# Reading a nanobody interface on a Selaginella UP3-like protein

A tryptophan on a loop is the most distinctive residue of this site, which also includes aliphatic side chains, several acidic residues and a few basic ones. The target is the stress-response A/B barrel domain-containing protein UP3-like from Selaginella moellendorffii, and the binder is a 114-residue nanobody.

Target sequence: MTRVSRFSKRMSTTVAGTMSIVEHVVFFKVKEETPEEKKVAMVRELNALKSLEGVLHLKAGPALRLWPSHHKLSGGFTHVLHSRYSDKAGLSAYSAHPSHVSVVEKFVKPIAEDILAMDWEARVAAPLETGFGAKRVVACKLKDDPEKNRGKLVDRLTGKTPASAGVNFSPGRAKGFNFGILSLVGSVDELENPEILEGSLGSNPQVESLIVLDYASGDERAESSESSAKM

Starting nanobody: QVQLVESGGGLVQAEGSLRLSCLVSGDTEHIEMMGWYRQAPGKQREFVARIFNNGRTYYADSVRGRFTISKDNSKKTLYLQMGSLQPEDTAVYYCLLYGYSVYWGQGTQVTVSS

Co-folded model of the target and the binder:
């Protein structure tokens, strides 16, 4: 009996299997004529929030516009933030933190024309994934009860297993979008043209609309050694 | 205001070489990656090469082994060394800088004649 408790302290994340996390996603529509320095400041100050206690991961950046489909599927949103928490209490603590409140009031609200936010619970293979350089965030507006179609929907929309997907539990700022999907890829060149997702809209009767934002999230190692980032 | 200005394009014979430069002017606060893209007439803009801050590079399959991306931080310049050029490499080449914001250059024409 006594030896079992010692062993549980050393269980690796891969041995423990999946863990529950909370995904937080925010899409920002920055006012079209916003000065460049204010957009840069918003992104810098949002990314600085990654140091807050309880934040397992946080990255914000401008949305990529590599293909015409990026423009078509963006919903007019220009920037994206994704972050992770171990549970809803962690997300609530982040939201109420004075540093978060200050960043929102000083750097986001003055330049944001619109915001869409979604939160979902998911089970992921590891507490923090590394070795990725880009993300695809999809917000879905589903006609039917998303809980009934959760697994089938993910497979049909993506054609492969995403890093995370789930039903939004925070409808207040979601504009009717009720399902989120997160995909991680090793680099920007591994992103597929989101034109495929336009086809999913046409062929999947349960999907009323989609918003797709892709952004480069960088290598976690490169971010920590970023002193040479300026040219 | 940040600007990207490409140079070094021109007319070159097949199997020839060119080196493209992209000068970054203005104050960039944060750079995550830089890259080269190209667009041939009537085609979509396509990825050519990318370099991240940690020095990792990626190439499109069509240029791997022939093109080399590099940067010189002291000169604020991104380079694309292009060798063994073929007529299919004919395009306008664009520089990209991604960080806290996204910047594109206006492009430089590369024409490869047979």
């Amino acid at each position: 009996m006594t030896r079992v408790s010692r062993f549980s302290k050393r269980m690796s994340t891969t041995v423990a299997g999946t863990m529950s996390i909370v995904e937080h996603v925010v899409f920002f529509k920055v006012k079209e004529e916003t000065p460049e320095e204010k957009k840069v400041a918003m992104v810098r100050e949002l990314n600085a929030l990654k140091s807050l206690e309880g934040v397992l991961h946080l990255k914000a950046g401008p949305a990529l516009r590599l293909w015409p489909s990026h423009h078509k599927l963006s919903g007019g949103f220009t920037h994206v933030l994704h972050s992770r928490y171990s549970d809803k209490a962690g997300l609530s603590a982040y939201s109420a933190h004075p540093s978060h409140v200050s960043v929102v009031e000083k750097f986001v609200k003055p330049i944001a024309e619109d915001i869409l936010a979604m939160d979902w619970e998911a089970r992921v293979a590891a507490p923090l994934e590394t070795g990725f350089g880009a993300k695809r965030v999809v917000a879905c507006k589903l006609k039917d009860d998303p809980e009934k179609n959760r697994g089938k929907l993910v497979d049909r929309l993506t054609g492969k297993t995403p890093a995370s997907a789930g039903v939004n539990f925070s409808p207040g700022r979601a504009k009717g979008f009720n399902f989120g999907i997160l995909s991680l890829v090793g680099s920007v060149d591994e992103l597929e043209n989101p034109e495929i997702l336009e086809g999913s809209l046409g062929s999947n009767p349960q999907v009323e609309s989609l918003i797709v934002l892709d952004y480069a999230s960088g290598d976690e190692r490169a971010e920590s050694s970023e002193s040479s980032a300026k040219m | 205001q940040v600007q990207l200005v490409e140079s070094g394009g021109g007319l070159v014979q097949a199997e020839g070489s060119l080196r493209l430069s992209c000068l970054v002017s203005g104050d960039t606060e944060h750079i995550e990656m830089m890259g080269w893209y190209r667009q041939a007439p009537g085609k979509q803009r396509e990825f050519v090469a990318r370099i991240f801050n940690n020095g990792r590079t990626y190439y499109a399959d069509s240029v791997r082994g022939r093109f080399t991306i590099s940067k010189d931080n002291s000169k604020k310049t991104l380079y694309l060394q292009m060798g063994s050029l073929q007529p299919e490499d004919t395009a306008v080449y664009y520089c990209l800088l991604y960080g806290y914001s996204v910047y594109w250059g206006q492009g430089t024409q590369v024409t490869v004649s047979s």

All structures and outcomes here come from computation, not experiment. Numbering runs sequentially along each chain and follows no antibody scheme. Each design is compared with the parent sequence, meaning the best one up to that point.

In the starting model, the binder's CDR3 lies against target Glu36, Val40, Val43 and Arg44 on a helix, and reaches Pro62, Leu64 and Ala216. CDR2 covers target Ser187 to Asp189, while CDR1 pairs with target Arg44 and Lys59.

## 1. E32L

E32L is predicted to bind more loosely than the parent sequence. Glu32, in the binder's CDR1, forms a salt bridge with target Lys59 and a hydrogen bond to the backbone of target Gly218. Leucine's side chain can do neither, which likely explains the loss, although the variant cannot be placed reliably enough to check. Glu32 stays.

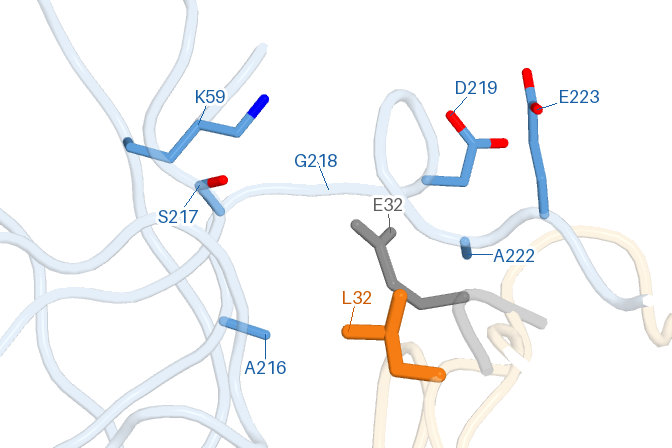
E32L, with the old side chain in gray, the new one in orange and target residues, including Lys59 and Gly218, in blue. These views use one predicted model apiece and draw its polar contacts as dashes; the discussion ignores those that don't recur across predictions.

## 2. N53Y

N53Y neither helps nor hurts computed binding. Asn53 in CDR2 only grazes target Ser228 and Ala229, and tyrosine finds no lasting partner. A larger side chain seems to add little when it has nothing to rest against, and the mutation is not kept.

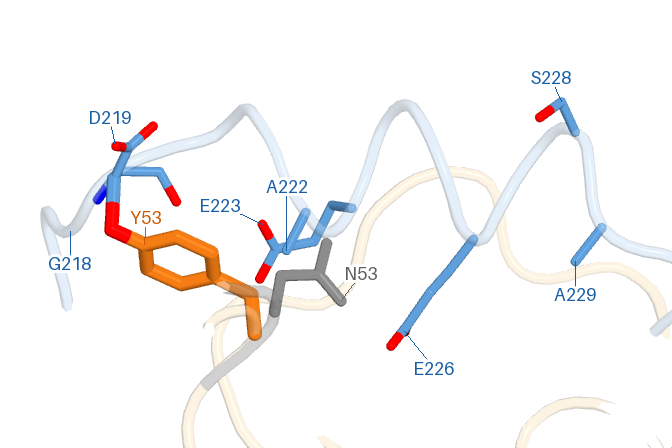
N53Y, shown with target residues including Glu226, Ser228 and Ala229.

## 3. Y98F

Predicted affinity for Y98F declines from that of the parent sequence. Tyr98 in CDR3 has two jobs: it packs against target Pro62, Leu64 and Ala216, and it hydrogen bonds to the backbone of Pro62 and Ala216. The variant yields no dependable bound structure. Since phenylalanine lacks only the hydroxyl, the missing hydrogen bonds are the natural suspect.

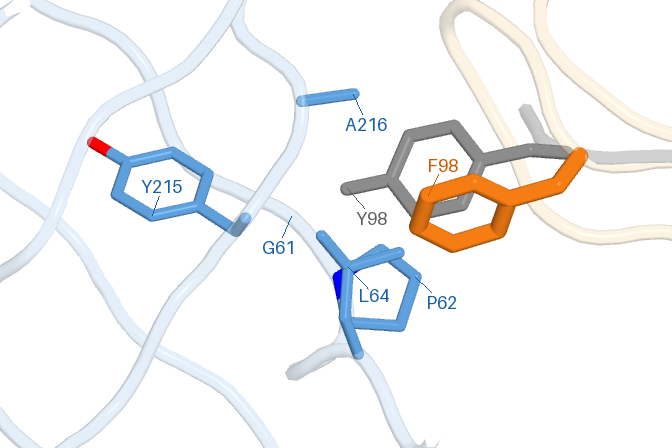
Y98F beside target Pro62, Leu64 and Ala216.

## 4. Y98L

After Y98L, the binder is expected to hold the target more loosely than the parent sequence does. Leucine keeps this CDR3 position hydrophobic but gives up both the flat ring and the hydroxyl that reaches the target backbone. Its placement is uncertain, so I can only infer that a greasy side chain is not enough here. Tyr98 is retained.

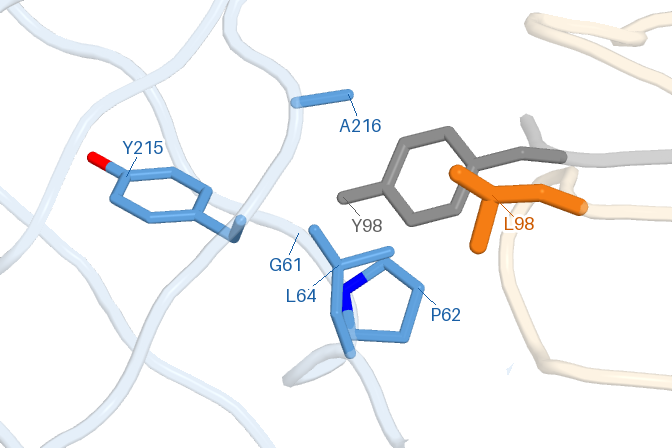
Y98L with target Gly61, Pro62, Leu64, Tyr215 and Ala216.

## 5. Y58R

Checked in silico, Y58R looks like a large upgrade. Tyr58 in CDR2 simply rests against target Ser187 and Asp189. Arginine keeps the packing on Ser187, adds a hydrogen bond to it, and forms salt bridges with target Asp189, Glu190 and Glu223. A long, positively charged side chain plausibly suits this cluster of carboxylates much better than a neutral ring.

The nanobody also shifts on the target. Its framework Gln44 gains a hydrogen bond to target Asn193, and its Phe52 settles against target Glu220, so part of the gain may come from the new fit. The Y58R design becomes the parent sequence.

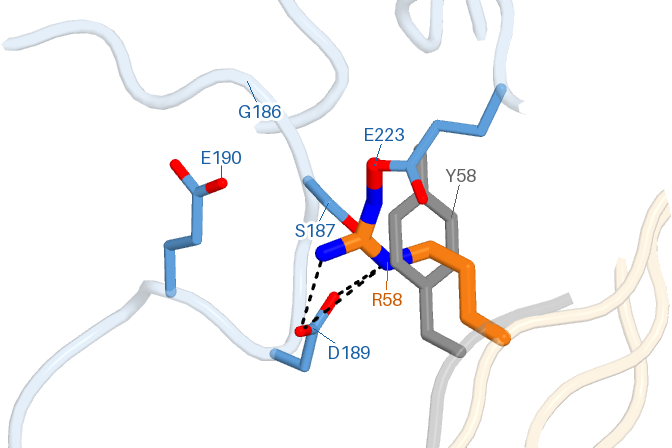
Y58R with target Ser187, Asp189, Glu190 and Glu223.

## 6. V102M

The V102M variant's modelled binding parallels that of the parent sequence. Val102 in CDR3 touches target Pro62, and the longer methionine extends that contact to Leu64 and Arg65. Meanwhile, binder Arg58 loses its packing against target Ser187. The changes may offset each other, or the added contact may be worth little. Valine stays.

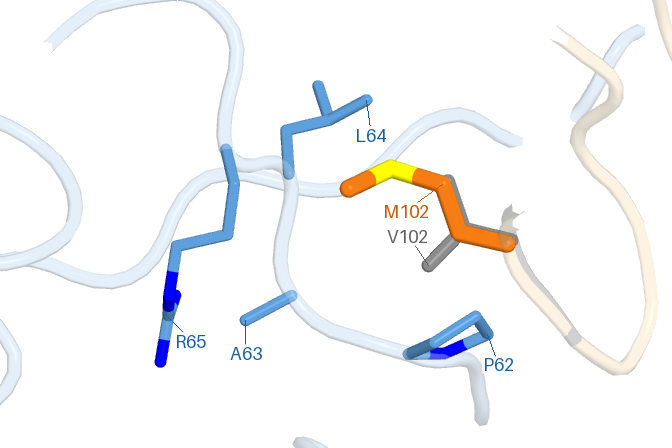
V102M alongside target Pro62, Ala63, Leu64 and Arg65.

## 7. Y59R

Y59R is probably indistinguishable from the parent sequence in predicted binding. Neither tyrosine nor arginine makes a persistent target contact from this CDR2 position, and the mutation is dropped. The same substitution helps one residue earlier, which suggests that the benefit depends on where the charge points more than on the binder's net charge.

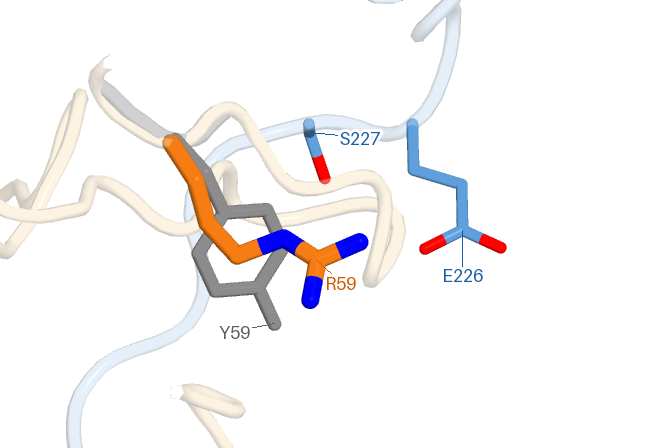
Y59R with target Glu226 and Ser227.

## 8. Y98D

Y98D hurts computed binding badly and is rejected. Aspartate has no ring to lay against target Pro62, Leu64 and Ala216, and is probably too short to reproduce tyrosine's backbone hydrogen bonds. No trustworthy pose emerges. The cost of putting a charge against a largely nonpolar patch could explain why this drop is steeper than those for phenylalanine and leucine.

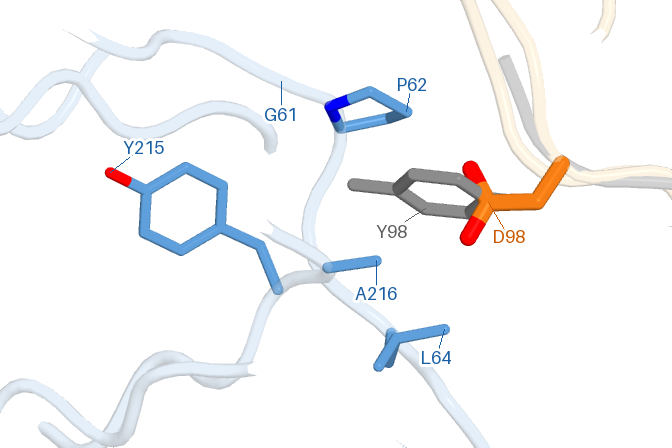
Y98D laid onto the parent sequence's pose, with target Pro62, Leu64 and Ala216.

## 9. Y100R

Predicted affinity for Y100R falls far below that of the parent sequence. Tyr100 in CDR3 lies across target Val40, Val43 and Arg44, whereas arginine retains only Val40. An aromatic ring seems better suited to covering the two valines, and a positive charge may be repelled by Arg44.

The binder moves as well, and its Glu29 loses contact with target Val40 and Arg44, salt bridge included. Binder Glu32, Arg50 and Phe52 pick up packing against target Ala216, Leu66 and Val188, respectively, but that does not make up the difference. Tyr100 stays.

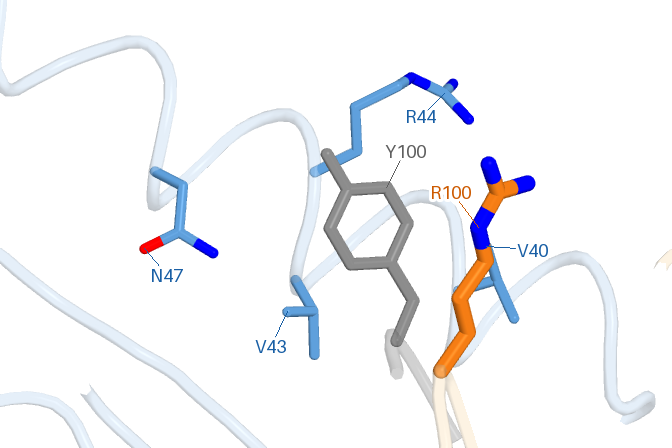
Y100R with target Val40, Val43, Arg44 and Asn47.

## 10. I51D

After I51D, the binder is expected to hold on about as tightly as the parent sequence. This CDR2 position has no consistent contact with the target before or after, which may be why such a drastic change goes unnoticed. That does not tell us whether the nanobody's own fold would tolerate it, and Ile51 is kept.

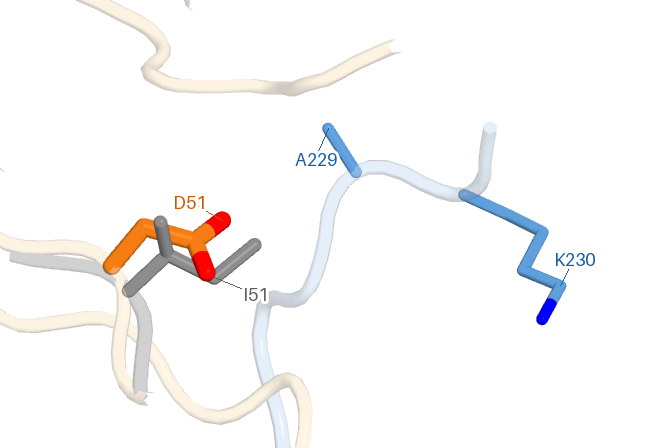
I51D with target Ala229 and Lys230.

## 11. E29S

In silico, E29S looks like an upgrade. Glu29 in CDR1 packs against target Val40 and Arg44 and forms a salt bridge with the latter. Serine only brushes Arg44, while the neighbouring binder His30 now rests on Val40.

The contacts do not readily explain why giving up a salt bridge helps. Perhaps the smaller residue lets the loop settle more comfortably, and exposed ion pairs often contribute little anyway. E29S joins Y58R in the parent sequence.

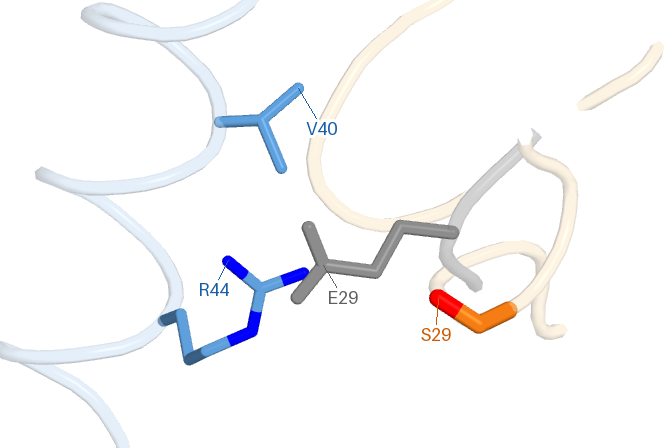
E29S next to target Val40 and Arg44.

## 12. Y98F

On this updated background, the Y98F variant underperforms the parent sequence in modelled binding. This time there is a structure to read. Phenylalanine still touches target Leu64 but loses both the hydrogen bonds and the packing at Pro62 and Ala216, and binder Met33 comes away from target Val188. This supports the idea that the hydroxyl also holds the ring in position. Tyr98 stays again.

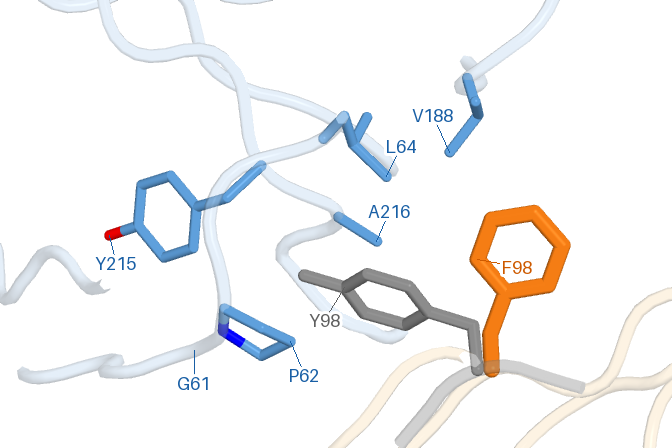
Y98F with target Pro62, Leu64, Val188 and Ala216.

## 13. I31A

I31A comes out of the prediction probably no different from the parent sequence. Ile31 in CDR1 touches target Met231 in the starting model, but it has no stable partner in the current parent, and neither does alanine. Trimming it apparently removes nothing the interface uses. The mutation is not carried forward.

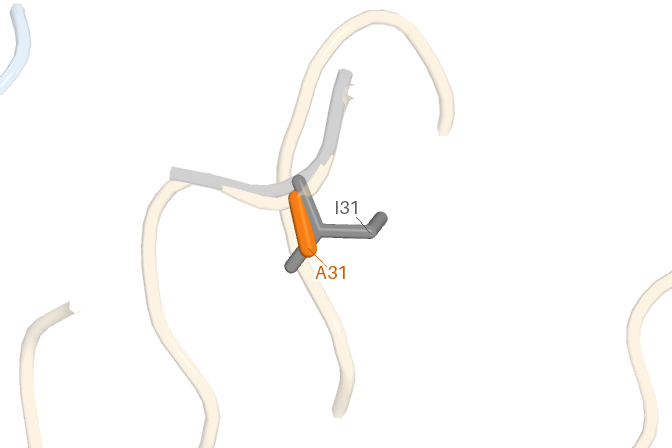
I31A, with no target residue close enough to be drawn.

## 14. S101T

S101T hurts predicted binding severely. Ser101 in CDR3 hydrogen bonds to target Glu36. Threonine presses against Glu36 and Val40 without making that bond, and elsewhere binder Arg58 loses its salt bridge to target Glu190.

My reading is that the extra methyl group crowds the helix and turns the hydroxyl away, disturbing the wider fit. Even a conservative substitution can be costly where space is tight. Serine is retained.

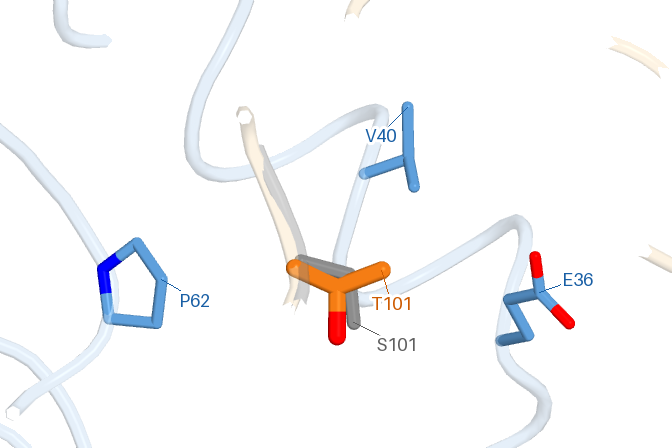
S101T with target Glu36, Val40 and Pro62.

## 15. Y103H

Checked computationally, Y103H looks like a wash. Tyr103 in CDR3 both packs against target Glu36 and hydrogen bonds to it. Histidine keeps the hydrogen bond alone, which may be sufficient here. Binder His30 also loses its contact with target Val40 at no evident cost, a reason for caution in crediting that contact for the E29S gain. The parent sequence is unchanged.

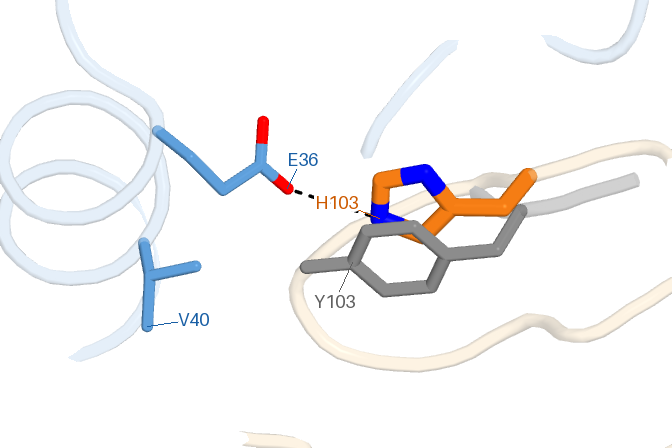
Y103H with target Glu36 and Val40.

## The resulting sequence and what the target wants

The best design of the series is E29S/Y58R. It is predicted to bind far better than the start, and its interface is modelled with confidence.

Final nanobody: QVQLVESGGGLVQAEGSLRLSCLVSGDTSHIEMMGWYRQAPGKQREFVARIFNNGRTRYADSVRGRFTISKDNSKKTLYLQMGSLQPEDTAVYYCLLYGYSVYWGQGTQVTVSS

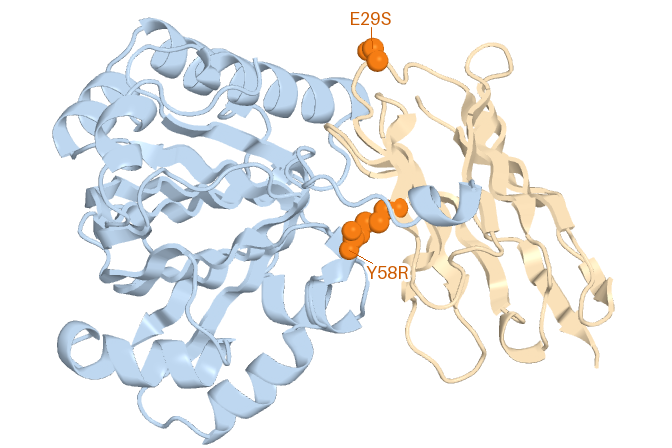
The whole final complex, with the target in pale blue, the binder in pale orange and the E29S/Y58R side chains as orange spheres.

The predictions favor a closely fitted CDR3. Binder position 98 wants tyrosine, with a ring for target Pro62, Leu64 and Ala216 and a hydroxyl for the nearby backbone. Position 100 does well with an aromatic ring over target Val40, Val43 and Arg44, and position 101 with a small, unbranched hydrogen bond donor for target Glu36. Positions 102 and 103 are more forgiving, accepting methionine and histidine, respectively.

Outside CDR3, the predictions favor well-placed charges: arginine at binder position 58 facing target Asp189 and Glu190, and glutamate at binder position 32 facing target Lys59. Not every salt bridge earns its place, since serine is preferred to glutamate at binder position 29.

The changes to avoid, by these models, are removing the hydroxyl or ring of Tyr98, putting aspartate at 98 or arginine at 100, branching the side chain at 101, and swapping Glu32 for leucine. The mutations tried at binder positions 31, 51, 53 and 59, which have little or no hold on the target, leave predicted binding about where it is.